Student: The target is an NHR domain-containing protein: HSCGGSCLGPLTFHCQVLGDKVSLSHGCRLATRMESTFKNGLVFSSRPVSLKEKIHLKVVRSAPNWHGALRVGFTSVHPAGRSLPLAPMAIPDLSEKPNHWAAAVHESYCTAGSELKFWVSSGGKMFLHVNDKDLEILQGVDVSKPLWAMIDIYGQTSSIFL

The starting nanobody, numbered sequentially along its chain, is: QVQLQESGGGLVQAGGSLRLSCAASGNIYSIYFMGWYRQAPGKERELVAGIKIDGRTYYADSVKGRFTISRDNAKNTVYLQMNSLKPEDTAVYYCAVDAILGRDIVVTRFYWGQGTQVTVSS

Co-folded model of the target and the binder:
Amino acid sequence: HSCGGSCLGPLTFHCQVLGDKVSLSHGCRLATRMESTFKNGLVFSSRPVSLKEKIHLKVVRSAPNWHGALRVGFTSVHPAGRSLPLAPMAIPDLSEKPNHWAAAVHESYCTAGSELKFWVSSGGKMFLHVNDKDLEILQGVDVSKPLWAMIDIYGQTSSIFL
Amino acid sequence: QVQLQESGGGLVQAGGSLRLSCAASGNIYSIYFMGWYRQAPGKERELVAGIKIDGRTYYADSVKGRFTISRDNAKNTVYLQMNSLKPEDTAVYYCAVDAILGRDIVVTRFYWGQGTQVTVSS
Repeated sequence: HSCGGSCLGPLTFHCQVLGDKVSLSHGCRLATRMESTFKNGLVFSSRPVSLKEKIHLKVVRSAPNWHGALRVGFTSVHPAGRSLPLAPMAIPDLSEKPNHWAAAVHESYCTAGSELKFWVSSGGKMFLHVNDKDLEILQGVDVSKPLWAMIDIYGQTSSIFL
Repeated sequence: QVQLQESGGGLVQAGGSLRLSCAASGNIYSIYFMGWYRQAPGKERELVAGIKIDGRTYYADSVKGRFTISRDNAKNTVYLQMNSLKPEDTAVYYCAVDAILGRDIVVTRFYWGQGTQVTVSS
């Protein structure tokens, strides 16, 4: 992570609005879901993100006993307005609702040490950078409203760092 | 779009058997994972059994030895054979598939069925 002279510091997870099985550390930059479950790992950015702002994730822990891996996306619903406990899963519990967009990353790209970047374009297309490739992974994101990053520490993915 | 058609639920006495099936249709490049989740009233949805395209299977501890998952890749259909059913198996069972819709395998699309009720009476 690098930051210019007027930067507010690295992006962090919202410290209070967390999936039921998530704990945070390292200044709300490291998020860990209990490995005893595949679900309840939902987290959000602490602030709205800009169009074209690349959200950098490092997968810190992965456990192959579950199916699937992290889900990444965006929402225009302010995290502070959400009721606890949060929905158990980004897909389908949020992705079928208005103002939520999420895509599932294949588990082979989410092993420990993996680095991913995702962002949304001004045209409402969501992109993922992994293994030196930029890929359009979703479209139709409503970019007319402030957007927060939405990440589900799902399945095999158990710990991620912003 | 991908559509899931579930069948095979119903009412059965404890100790009985049911076979669930779920067929996936639509514009699908491949189905990486097929599985069954269940949700009992007042409880969170849990993964019961899953099977990947390479044949690897998963079973929840509560169903090991009683349930068997299988898939027919030619028909894009997953089956759950449920034997020795117990009242605590009563739930809505949801078929789920994790599909790859194009040649790029980095992102998958996860689809849920509408659910089928399984009721096990004592």

Tutor: All structures and binding outcomes here are computed predictions rather than measurements.

Student: Do K52S and V106I make the binder stick better?

Tutor: No, predicted binding is worse, so the starting design remains the template. There, binder K52 rests against target H67 and forms a salt bridge with E107. Binder V106 pairs backbones with target H106 and nestles against target Y109, V130 and L135. The variant has no reliable pose, so blaming the lost charge pair is only an inference.

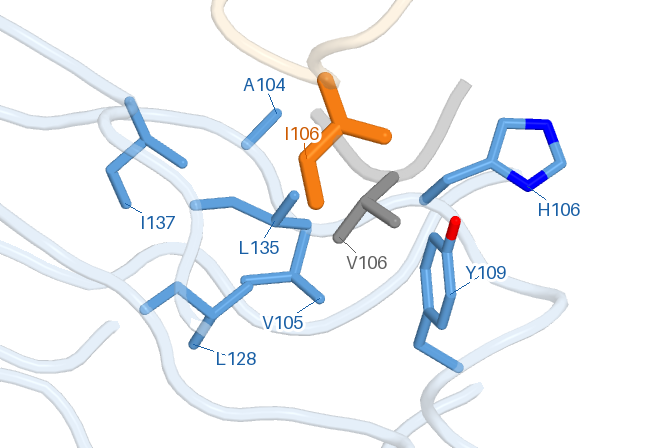
V106I near target H106, Y109 and L135, with the old side chain gray, the new one orange and target residues blue. The close-ups each come from a single predicted structure, whose polar contacts are dashed; the text follows the consensus of the predictions, so the two can differ.

Student: Would you keep or drop the variant with Y58F and I100F?

Tutor: Keep it as the template; predicted binding improves. Binder position 58 loses its hydroxyl but still lies against target W66. Binder I100 has no stable contact, whereas F100 meets target H106, and binder V107 also gains contact with target A104. Placing a ring against histidine may help, though neither replacement is tested alone.

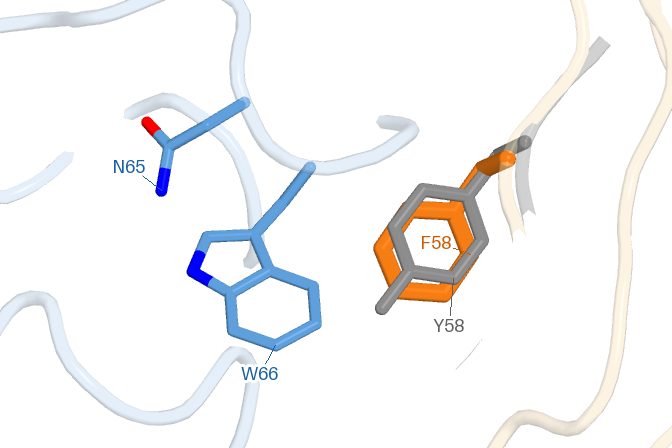
Y58F beside target N65 and W66.

Student: Where does Y32D with R109Y land relative to the template?

Tutor: Above it in predicted binding, so both carry forward. Binder Y32 lies against target H67, H106 and E107; D32 instead hydrogen-bonds to H106, despite E107's like charge nearby. Binder position 109 only grazes target I137 either way, and binder V107 loses target A104. The hydrogen bond may contribute, but these mixed changes don't clearly explain the gain.

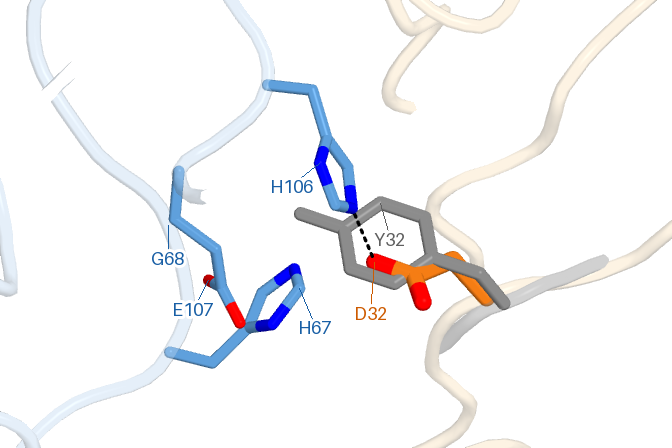
Y32D near target H67, H106 and E107.

Student: After K52H and F110Y, does the binder attach better?

Tutor: No, it is predicted to attach far less well, and the template stands. Binder H52 touches target H67 but lacks lysine's hydrogen bond to it and salt bridge to target E107. Binder F110 only skims the target, while Y110 presses against target H67, I91 and A104. That extra contact may crowd the site or simply fail to offset losing lysine.

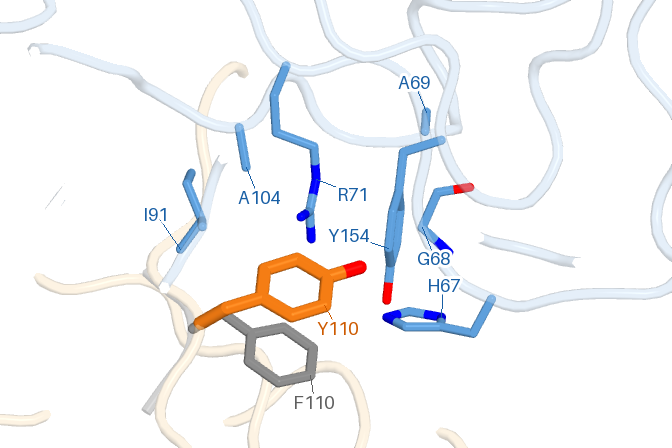
F110Y among target H67, I91 and A104.

Student: Does combining K52Y with Y109M strengthen binding?

Tutor: No, modelled binding is far worse. Binder Y52 contacts and hydrogen-bonds to target H67 and E107, but a neutral tyrosine cannot preserve the salt bridge. Binder M109 loses the faint touch on target I137. This suggests that charge matters at binder position 52, although a second replacement again clouds the comparison.

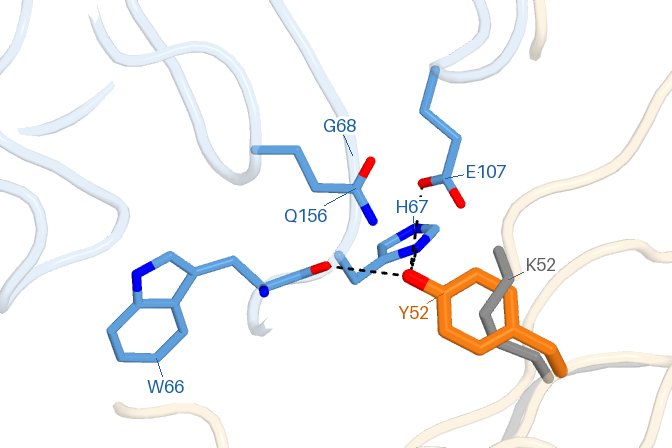
K52Y near target W66, H67 and E107.

Student: Is the variant with F58A, T108V and F110W one to keep or drop?

Tutor: Drop it; predicted binding suffers. Binder A58 gives up the ring's contacts with target W66 and H67. Binder V108 retains the backbone hydrogen bond to target A104 and adds packing there, while binder W110 leans on target H67 and R71. Meanwhile, H67 loses its hydrogen bond from binder K52 and its packing with binder D98. The losses plausibly outweigh the additions.

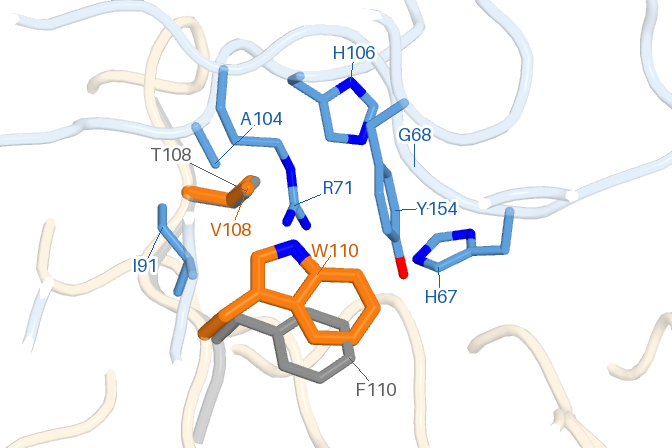
F110W and T108V near target H67, R71, A104 and H106.

Student: How does V106S with V107I compare with the template?

Tutor: It falls below in the predictions. Binder S106 preserves the backbone pairing and contact with target Y109, but loses target V130 and L135. Binder I107 reaches target V105 as well as I137. Small, polar serine probably suits the hydrophobic patch less well than valine does.

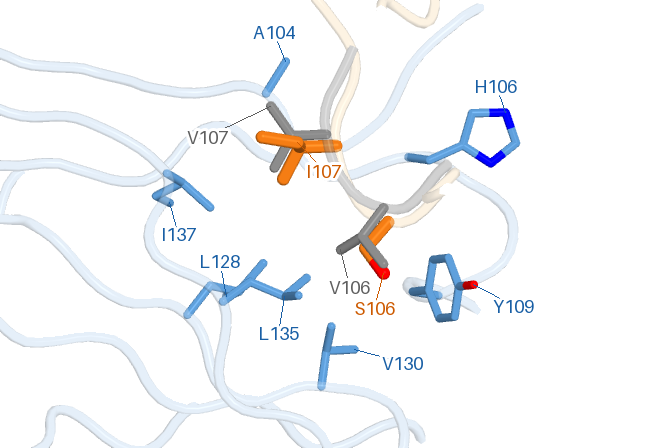
V106S and V107I beside target Y109, V130, L135 and I137.

Student: With R56M, F58L and V107Q, is attachment better than before?

Tutor: No, it is expected to be much weaker. Binder M56 loses arginine's glancing contacts, L58 only brushes target W66 and H67, and binder K52 loses its hydrogen bond to H67. Binder Q107 adds a hydrogen bond to target I137's backbone, and binder I105 meets target Y109. Losing the aromatic ring may again be part of the cost.

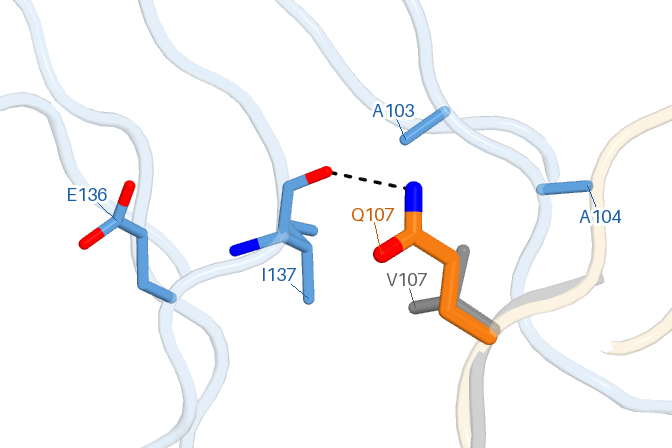
V107Q near target A104, E136 and I137.

Student: Do F100L and V106R give the binder a better grip?

Tutor: No, computed binding is far worse. Binder L100 loses phenylalanine's contact with target H106. Binder R106 retains valine's contacts and adds hydrogen bonds to the backbone of target V130 and K133. The missing ring, or the cost of placing a charge against hydrophobic residues, could outweigh those bonds.

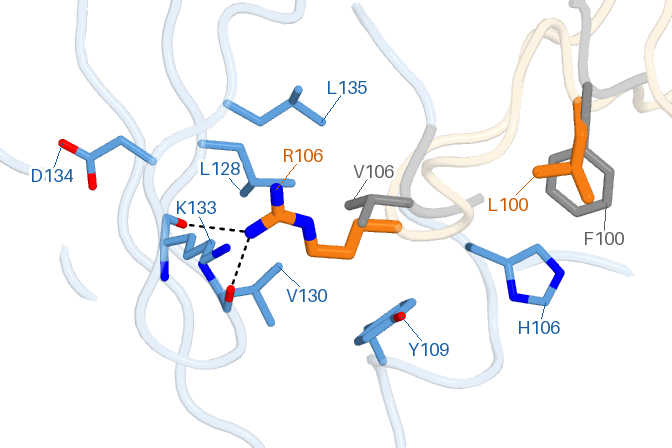
V106R and F100L near target H106, V130, K133 and L135.

Student: Would you keep or drop F100G with Y109L?

Tutor: Drop it; predicted binding suffers badly. In the template, binder F100 rests on target H106 and binder Y109 grazes target I137. The variant cannot be placed confidently, so its contacts are unknown. Glycine removes the ring and might also loosen the binder's CDR3 loop.

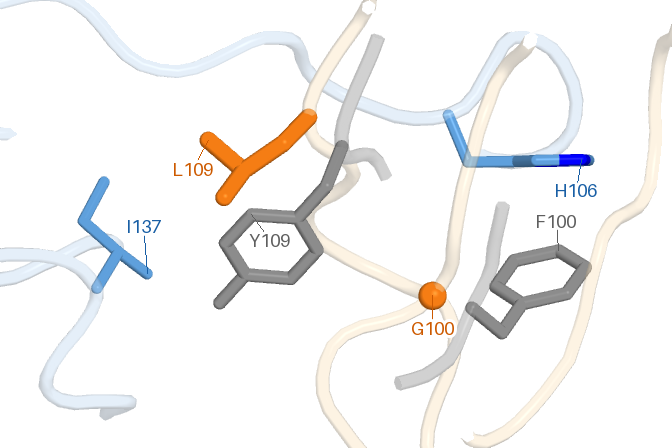
F100G and Y109L with target H106 and I137.

Student: Where does the variant with F100N and V106Q land?

Tutor: Far below the template in predicted binding, with no trustworthy pose. Both replacements put polar amides where nonpolar side chains meet the target: binder F100 at target H106, and binder V106 at target Y109, V130 and L135. Poorer hydrophobic packing is a reasonable guess.

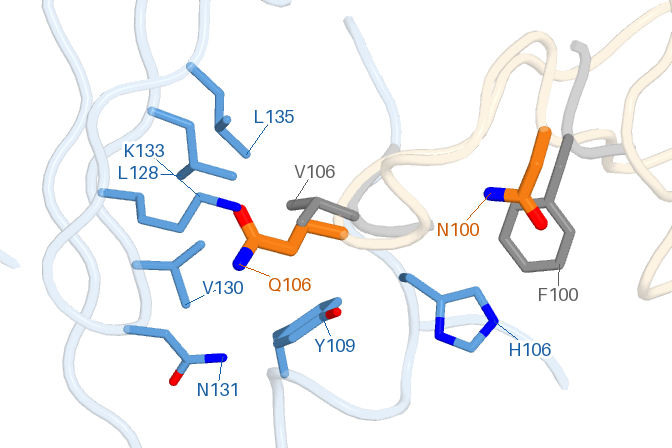
V106Q and F100N near target H106, Y109, V130 and L135.

Student: After D54N, D98E and F110A, does the binder attach better?

Tutor: Yes, it is predicted to attach better, and this becomes the template. Binder E98 keeps aspartate's hydrogen bond and packing with target H67 and adds a salt bridge to target R71. Glutamate's extra length may supply the reach, perhaps helped by the smaller binder A110, which just brushes target I91. Binder position 54 makes no lasting contact either way.

Elsewhere, binder Y37 and R56 gain hydrogen bonds to target Y154 and the P64 backbone, respectively, and binder R45 meets target M89. Binder K52 loses its hydrogen bond to target H67, and binder T108 its contact with target H106.

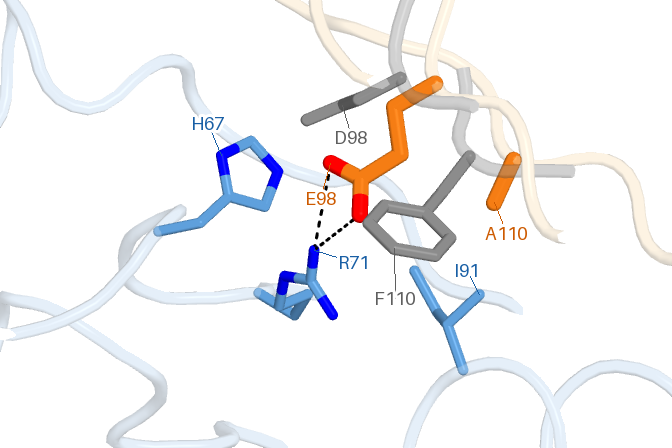
D98E and F110A beside target H67, R71 and I91.

Student: Do F33L and D104P make it stick better?

Tutor: No, predicted binding is much worse. Binder L33 still touches target H67, and binder P104 still touches target L135, so local contacts don't explain the drop. Although binder V107 gains target A104, binder framework residues Y37 and E44 lose hydrogen bonds and R45 loses target M89, suggesting a shifted fit.

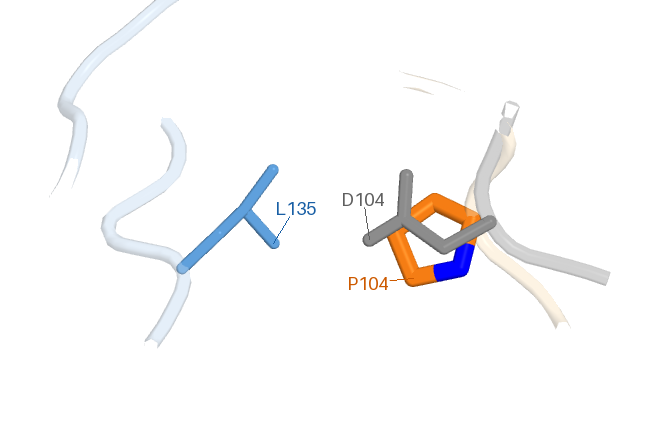
D104P beside target L135.

Student: Should F58H with Y109N be kept or dropped?

Tutor: Dropped; modelled binding suffers. Binder H58 merely skims target N65 instead of lying against W66 and H67. Binder N109 loses the hydrogen bond that tyrosine makes to target I137's backbone in this template, and binder E44 and R45 also lose contacts. Histidine may be too small and polar to stand in for phenylalanine.

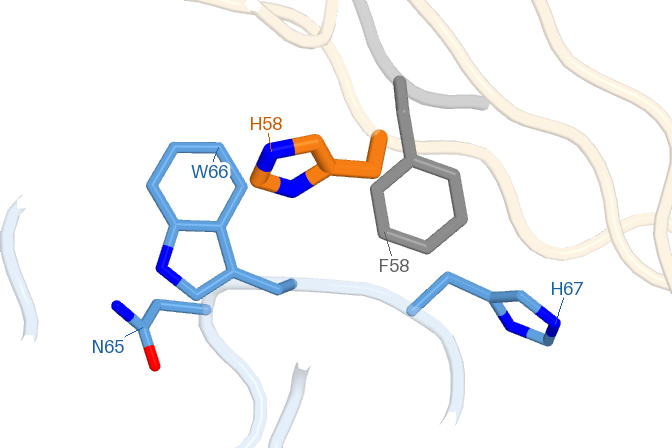
F58H near target N65, W66 and H67.

Student: Where do F33Y, E98R and V107M leave the binder relative to the template?

Tutor: Far below it in the predictions, without a dependable pose. In the template, binder F33 touches target H67, binder V107 touches target I137, and binder E98 pairs with target R71. Reversing that charge could turn attraction into repulsion, though the other replacements may contribute.

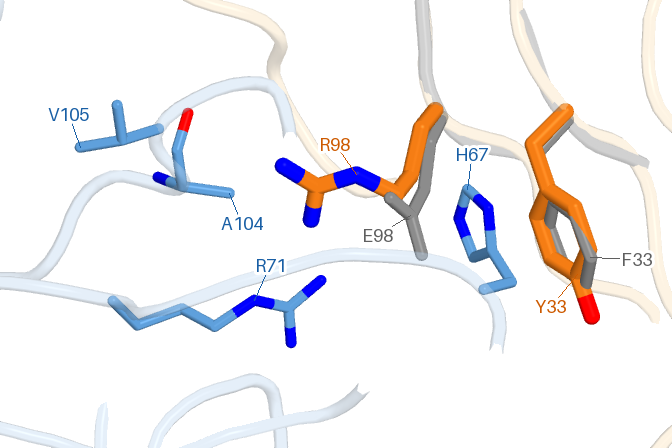
E98R and F33Y laid onto the template's pose, near target H67 and R71.

Student: Which design comes out best overall?

Tutor: The one carrying Y32D, D54N, Y58F, D98E, I100F, R109Y and F110A, with a confidently modelled interface and far better predicted binding than the start: QVQLQESGGGLVQAGGSLRLSCAASGNIYSIDFMGWYRQAPGKERELVAGIKINGRTFYADSVKGRFTISRDNAKNTVYLQMNSLKPEDTAVYYCAVEAFLGRDIVVTYAYWGQGTQVTVSS

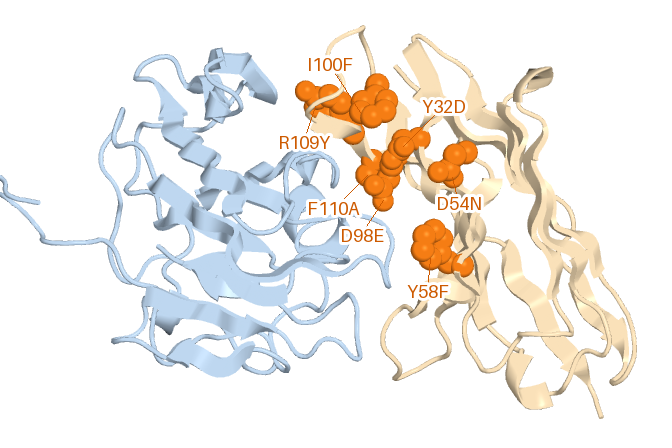
The whole final complex, with the target pale blue, the binder pale orange and side chains that differ from the start as orange spheres.

Student: What does this target want from a binder?

Tutor: The predictions favor complementary charges, with binder K52 facing target E107 and binder E98 facing target R71. They favor phenylalanine at binder 58 against target W66 and H67, and at binder 100 against target H106. Compact, nonpolar binder V106 suits the patch of target Y109, V130 and L135, while binder positions 106 and 108 pair backbones with target H106 and A104. Binder D32 and Y109 add hydrogen bonds, and framework residues Y37, E44 and R45 extend the interface.

Because the replacements come in groups, individual preferences remain inferences. Still, the predictions argue against removing those charges or phenylalanines, putting polar residues at binder 106, or enlarging binder 110. Extra contacts elsewhere do not reliably make up for such losses.